Reshaping a minibinder for a bacterial CENP-V/GFA protein

The surface this binder covers is a patch of strands and loops on a bacterial CENP-V/GFA domain-containing protein. It mixes two tryptophans and other nonpolar side chains with several lysines, an arginine and a glutamate.

The target's sequence is: MKPTSTIGSCLCGAVRVEARLPSKWVAHCHCTYCRRAHGAPFVTWAGFPAENVTIDDPKSLLHWYESSQGAKRGSCANCGSPMLFASDRWPGEMHVARALLDDSLDKQPAAHVFYETHVSWLEVKDDLPKKNSVS

The starting design, a helical minibinder of 73 residues, is: SERYRRALDEVLNEEDGSFNISVRFFMPLESYLQFYEAMKNGDYERAIQLLVDYLEESGDDQEIYDYLKSLLQ

Here is the predicted structure of the unmutated complex.
């Protein structure tokens, strides 16, 4: 039987996320904002309808940083784990760092996006499309 | 109409997910917001027209373009 939700947490466990399935999409983002926000060569995101995402944060540790106008990134103020992204570019969506969620998910990554800014020291060899932004 | 809604569901929920990613990330912002509002309001003919305009300009996904354009005729 297929699960109806997926769950994850920050490193310290204080901020927990549950998202109802199905997810809307999964992709690898190579943009420089994601690289800087996570200290990583790219970030895999899973997109969900915002109303399907429940955040359990009893200690009020989820901190939102407005990374640009209309866009915010959520992290745990205790352990620093970057967890969430929301933007007016995608109204009504909450984006969850895929690596925090259950190992299985209803969708696999479909593409690498913003690939023009991928790091030079990591070679991606999967068969997924590598999509650049339009010039 | 119901055939337009069905067509949109088909192209956006294809198993590999690539076109859905293209729409969400690479459709120009103003066009994507109009598409989002059209879908939200059930104006599926407008939603299809917006996708056709995007595909005509991008030149990608010819099979999807041909299919959607045929529905508007």
């Amino acid at each position: 039987m297929k699960p109806t939700s997926t769950i994850g947490s920050c490193l310290c466990g204080a901020v927990r996320v549950e998202a109802r399935l199905p997810s809307k999409w999964v992709a690898h983002c190579h943009c420089t904002y994601c690289r800087r926000a996570h200290g990583a060569p790219f970030v895999t995101w899973a997109g969900f309808p915002a109303e399907n995402v429940t955040i359990d944060d009893p200690k009020s540790l989820l901190h939102w940083y407005e990374s640009s106008q209309g866009a915010k990134r959520g992290s745990c103020a205790n352990c620093g784990s970057p967890m969430l992204f929301a933007s007016d570019r995608w109204p009504g969506e909450m984006h969850v760092a895929r690596a925090l969620l259950d190992d299985s998910l209803d969708k696999q990554p479909a593409a690498h996006v913003f690939y023009e800014t991928h790091v030079s020291w990591l070679e991606v060899k999967d068969d997924l499309p590598k999509k650049n932004s339009v010039s | 109409s119901e055939r337009y809604r069905r067509a949109l569901d088909e192209v956006l929920n294809e198993e590999d997910g690539s076109f859905n990613i293209s729409v969400r990330f690479f459709m120009p912002l103003e066009s994507y917001l109009q598409f989002y509002e059209a879908m939200k309001n059930g104006d599926y003919e407008r939603a299809i027209q917006l996708l056709v305009d995007y595909l005509e300009e991008s030149g990608d996904d010819q099979e999807i373009y041909d299919y959607l354009k045929s529905l508007l005729q």

Every structure here is predicted, and every binding outcome is inferred from those structures rather than measured. Each mutant is made from the running best, initially the starting design, and compared with it. Mutations are always in the binder.

R24, in the binder's second helix, lies against the target's K24 and W25, forms a salt bridge with E93 and hydrogen-bonds through its backbone to W90. What happens to affinity when R24→E is introduced? Predicted affinity falls sharply, and no reliable complex emerges. Facing E93 with a like charge may be costly, at least in this version of the binder.

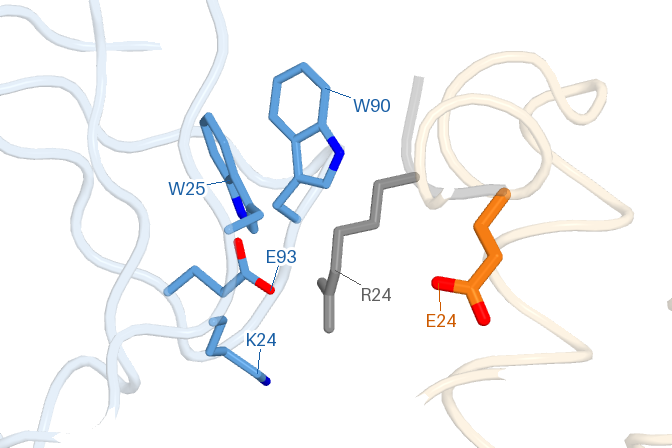
R24→E laid onto the earlier pose, with the old side chain gray, the new one orange and target residues K24, W25, W90 and E93 blue. In every panel, a dashed line is a polar contact in that particular model; the text goes by what most predictions agree on, which may be fewer bonds.

On the same helix, F26 rests on the target's V113, K131, N132 and S133. What is the net effect of F26→E? A large loss in predicted binding, with no clear placement on the target. Glutamate probably cannot replace the ring's broad nonpolar contact, even with a lysine nearby.

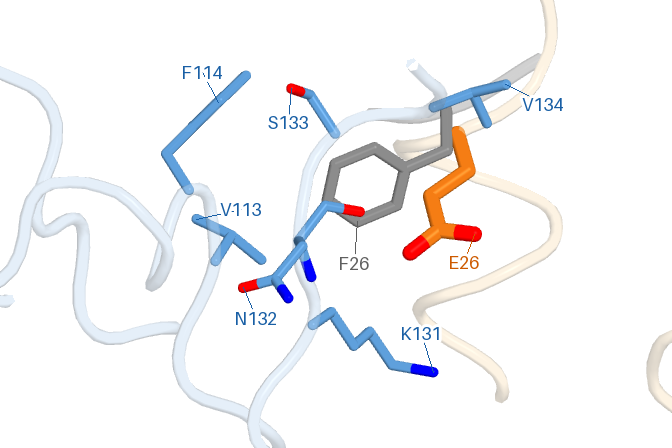
F26→E laid onto the earlier pose, by target residues V113, K131, N132 and S133.

Y32, in the binder's third helix, leans on the target's R89 and W90. Does Y32→F affect binding? It doesn't appear to in the prediction, and the running best stays. Phenylalanine keeps both contacts, and the binder's Y36 gains a hydrogen bond to the backbone of target P91. The hydroxyl at position 32 seems dispensable.

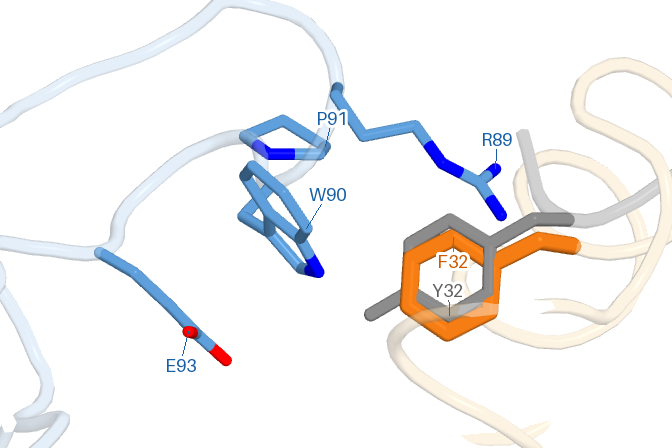
Y32→F with target residues R89, W90, P91 and E93.

The binder's loop residue M27 hydrogen-bonds through its backbone to target R89, while Y36 in the third helix covers target P91. Does binding survive M27→W and Y36→F intact? No, it is predicted to weaken greatly, leaving no trustworthy pose. Either the added bulk or the missing hydroxyl could be responsible.

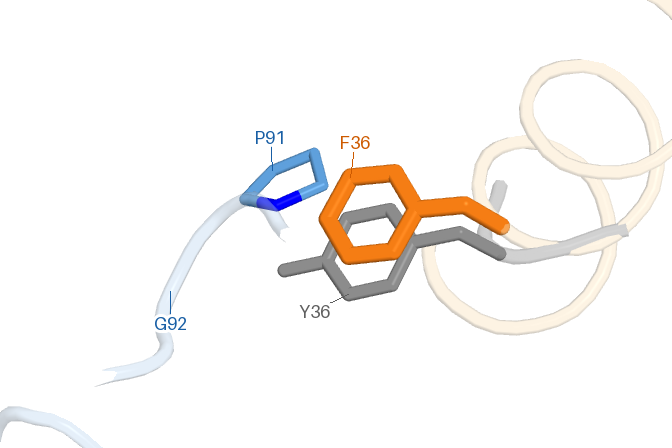
Y36→F, one of the two mutations, with target residues P91 and G92.

V23, in the binder's second helix, only grazes target R89. Is binding preserved in the V23→D mutant? No, modelled binding is much reduced, and the binder finds no convincing position. So slight a contact doesn't explain this, though aspartate is a poor helix former and may disturb the binder's own fold.

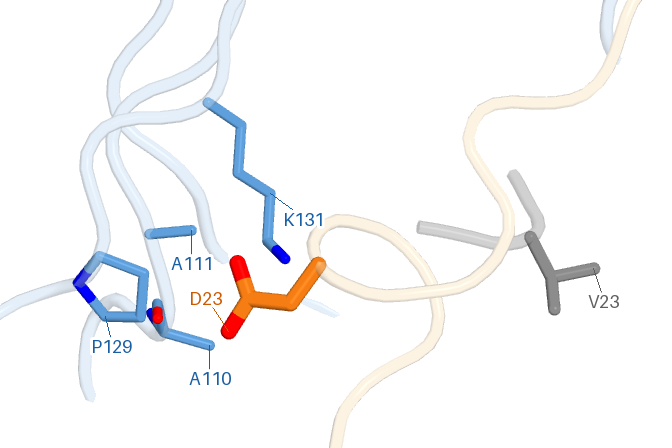
V23→D laid onto the earlier pose, with target residues A110, A111, P129 and K131.

L33, in the binder's third helix, sits against target P91. What does L33→D do to affinity? It lowers predicted affinity steeply, and the complex becomes uncertain. A carboxylate may pay too much to shed water beside the proline ring.

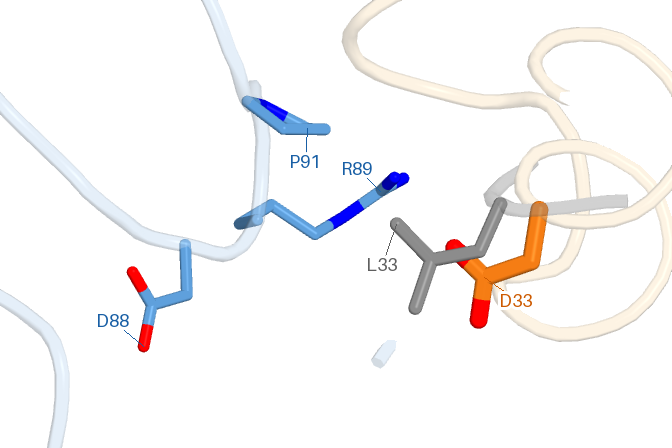
L33→D with target residues D88, R89 and P91.

One turn from that leucine and its P91 contact, the binder's L29 lies along target R89. What happens when L29→Q and L33→N are introduced together? Predicted affinity rises, and this mutant becomes the running best. Q29 still lies along R89 and adds hydrogen bonds to its backbone and side chain, while N33 only brushes R89 and P91. The new bonds are a plausible reason, but the gain belongs to the pair.

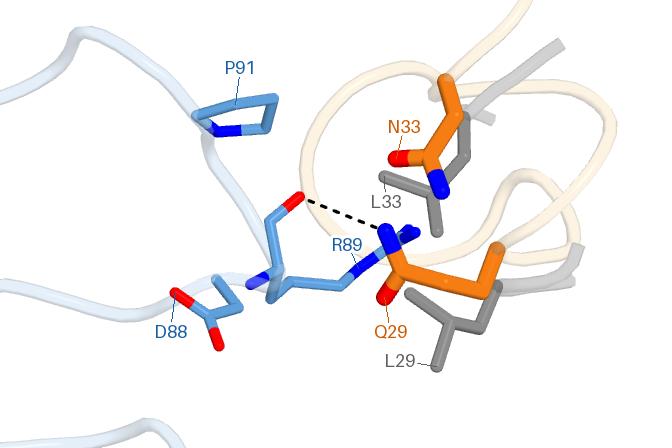
L29→Q and L33→N with target residues D88, R89 and P91.

I21, in the binder's second helix, nestles among the target's W25, A27, A111 and K131. What is the net effect of I21→D? A heavy loss in computed binding, with no dependable pose. This mostly nonpolar spot is probably a poor home for a short, charged side chain.

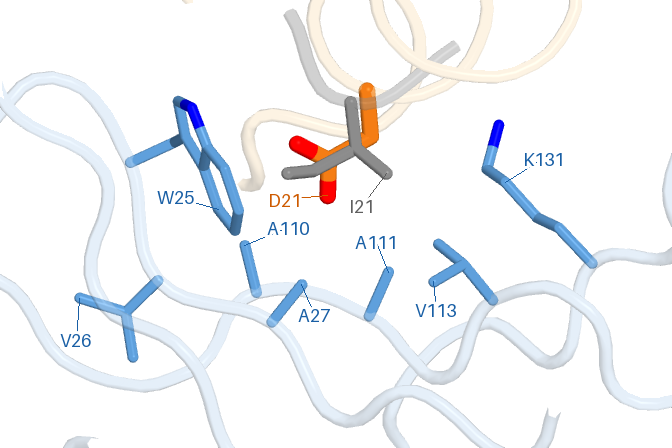
I21→D with target residues including W25, A27, A111 and K131.

The binder's new N33 makes only faint contact with target R89 and P91. Does N33→I affect binding? It seems to: predicted binding weakens, so asparagine stays. Isoleucine scarcely reaches target D88 and P91, and the binder's Q29 loses its hydrogen bond to the R89 backbone. The branched side chain may shift the helix enough to spoil that bond.

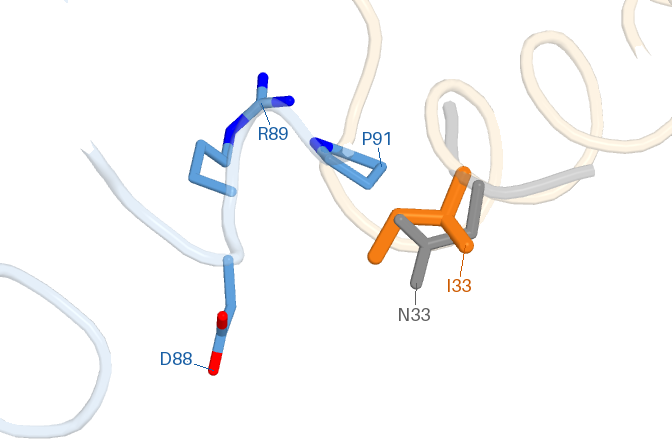
N33→I with target residues D88, R89 and P91.

The binder's R24 still pairs with target E93, lies against W25 and the like-charged K24, and now makes backbone hydrogen bonds to both R89 and W90. With Q29 and N33 in place, does binding survive R24→E intact? Yes, and it is predicted to improve, giving a new running best.

E24 forms a salt bridge with target K24, hydrogen-bonds to W25 and rests on W90, keeping that backbone bond, though it sits near the like-charged E93. The binder's N20 gains contact with target W25 and its I21 with target A110, while its S18, I21 and S22 let go of target K131. The same mutation fares badly in the starting design, so perhaps the altered third helix steadies the binder enough for it to change charge partners.

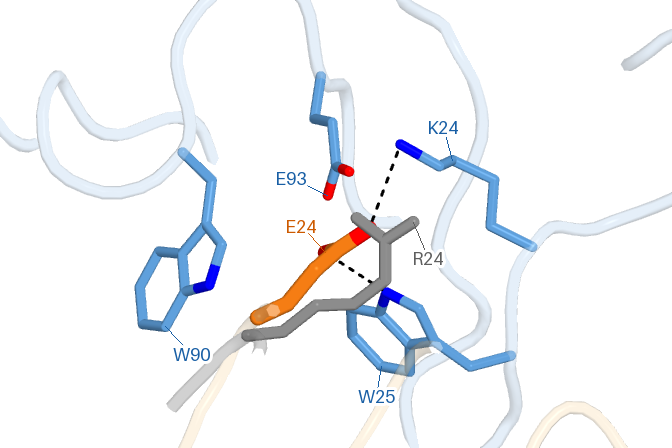
R24→E with target residues K24, W25, W90 and E93.

E15, in a binder loop, just skims the target's D106 and K107. Is binding preserved with E15→N? Yes, modelled binding is essentially preserved, and the mutation is not carried forward. N15 merely brushes K107, suggesting that this side chain contributes little.

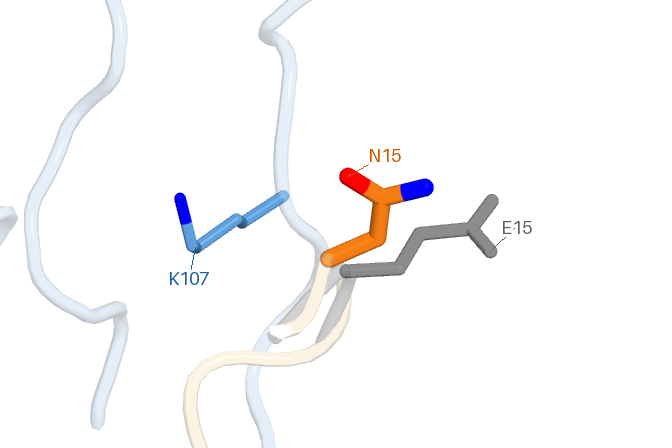
E15→N with target residue K107.

The binder's E24 engages target K24, W25 and W90, and its F26 now covers target V113, K131 and V134. What do E24→W and F26→K do to affinity? They lower it greatly in the prediction, which offers no credible complex. Losing the salt bridge could be to blame, as could replacing a ring with a positive charge near K131.

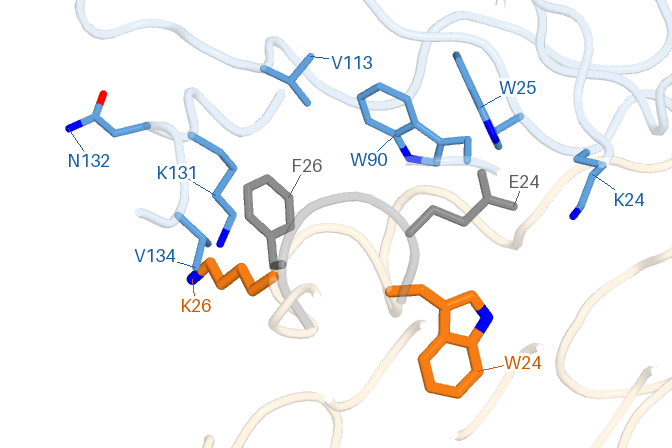
E24→W and F26→K laid onto the earlier pose, with target residues including K24, W25, W90, V113 and K131.

The carboxylate of the binder's E24 bonds to target K24 and W25. What happens when E24→V is introduced alone? Expected affinity falls a long way, and the binder's placement is unresolved. Valine can make neither bond, and this site probably suits a longer side chain with a charged tip.

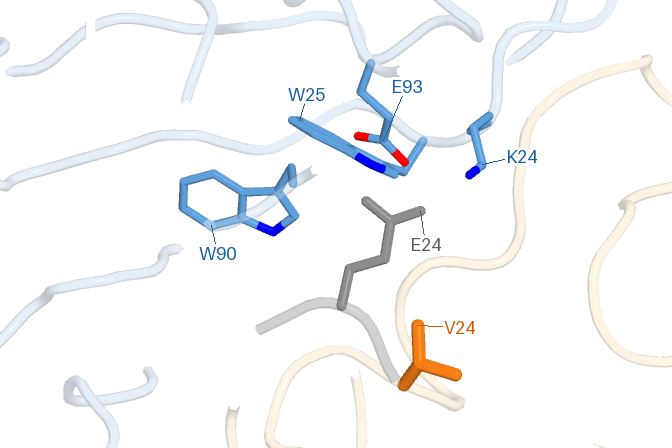
E24→V laid onto the earlier pose, with target residues K24, W25, W90 and E93.

The binder's F25, in the second helix, sits among target W25, W90, V113 and F114, with a backbone hydrogen bond to R89. What is the net effect of F25→H? A large predicted loss, without a reliable bound structure. Histidine is also a ring, but probably too small and polar for this hydrophobic cluster.

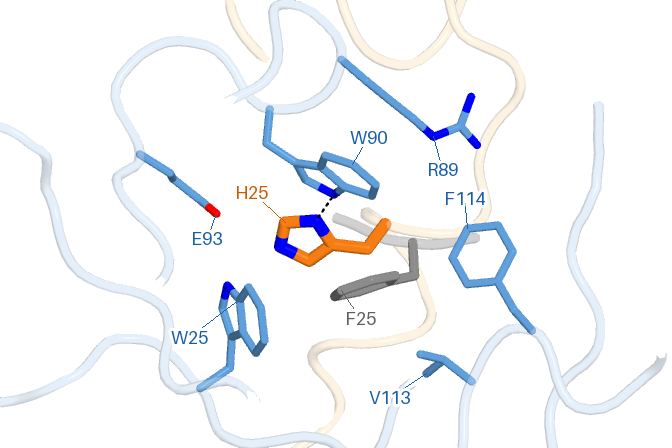
F25→H with target residues including W25, W90, V113 and F114.

N20, in the binder's second helix, hydrogen-bonds to the backbone of target K24 and leans on W25. Does N20→A affect binding? It seems to: predicted binding improves, and the mutant becomes the running best. A20 hardly touches either residue, and the binder's Q29 loses its bond to the side chain of target R89. However, the binder's N13 now hydrogen-bonds to target K107, while its D16 lies against K107 and bonds to the backbone of target Q108. Small, helix-friendly alanine may let the binder settle toward that loop.

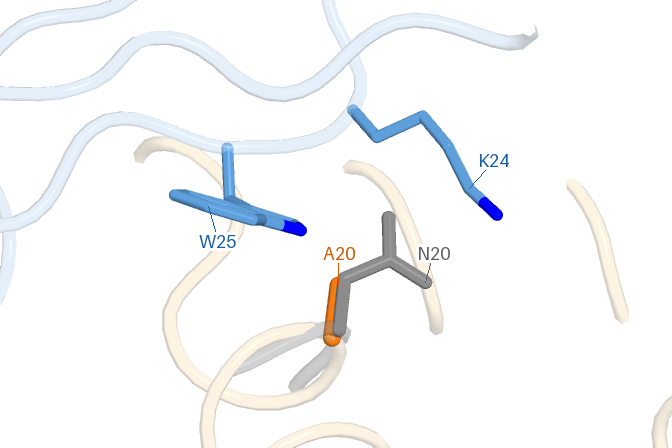
N20→A with target residues K24 and W25.

L12, in the binder's first helix, grazes target K24, while its F25 occupies the cluster of target W25, W90, V113 and F114. Does binding survive L12→K and F25→R intact? No, computed binding weakens severely, and no clear pose remains. A charge in that cluster is the likelier culprit, given the histidine result, but L12→K is not tested alone.

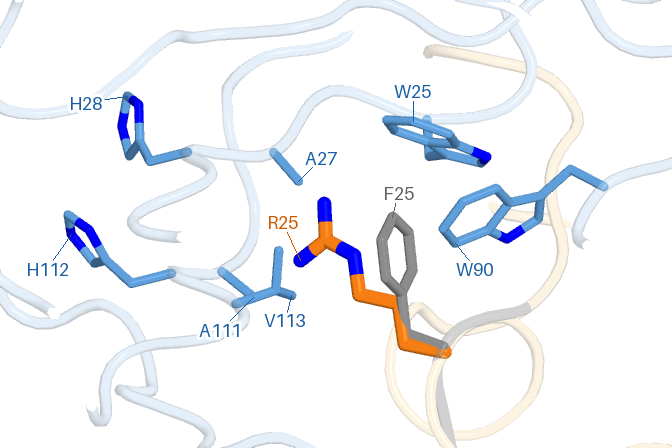
F25→R, one of the two mutations, laid onto the earlier pose with target residues including W25, W90 and V113.

The binder's Y32 now makes only light contact with target K24, R89, W90, P91 and E93. Is binding preserved in the Y32→N mutant? No, it is predicted to be reduced, and tyrosine stays. N32 just reaches R89, and the binder's N13 and D16 lose their hydrogen bonds to target K107 and Q108. Since phenylalanine is tolerated in the starting design, a ring here may help set the binder's angle.

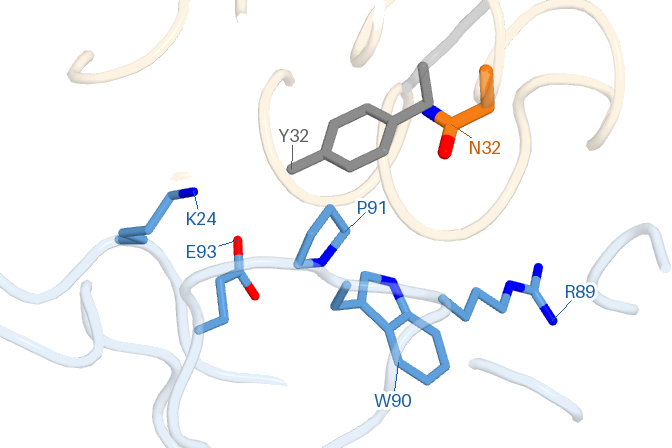
Y32→N with target residues K24, R89, W90, P91 and E93.

The overall best design carries N20→A, R24→E, L29→Q and L33→N. It is predicted to bind far better than the start, with a confidently modelled interface.

Its sequence is: SERYRRALDEVLNEEDGSFAISVEFFMPQESYNQFYEAMKNGDYERAIQLLVDYLEESGDDQEIYDYLKSLLQ

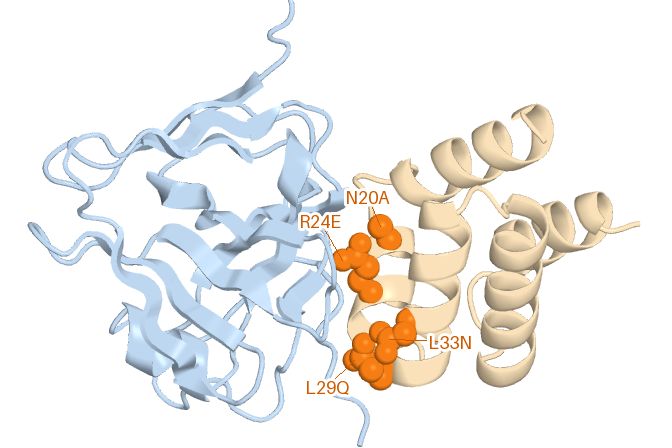
The whole final complex, with the target pale blue, the binder pale orange and side chains that differ from the start as orange spheres.

For this target, the predictions favor a nonpolar center on the binder's second helix: I21 against target W25 and A111, F25 among target W25, W90, V113 and F114, and F26 over target V113 and K131. Around it they favor binder Q29 bonding to the backbone of target R89, accompanied by N33, and, once that pair is present, binder E24 facing target K24 and W25. They also favor a small alanine at binder position 20, with N13 and D16 reaching the target's K107 loop, and an aromatic ring at 32, while binder Y36 remains over target P91.

The changes to avoid, by the same predictions, are charged or polar replacements at binder positions 21, 25 and 26, aspartate at 23 or 33, isoleucine at 33 and valine at 24. A charge at position 24 is best judged together with the rest of the interface, because the target offers both a positive and a negative partner there.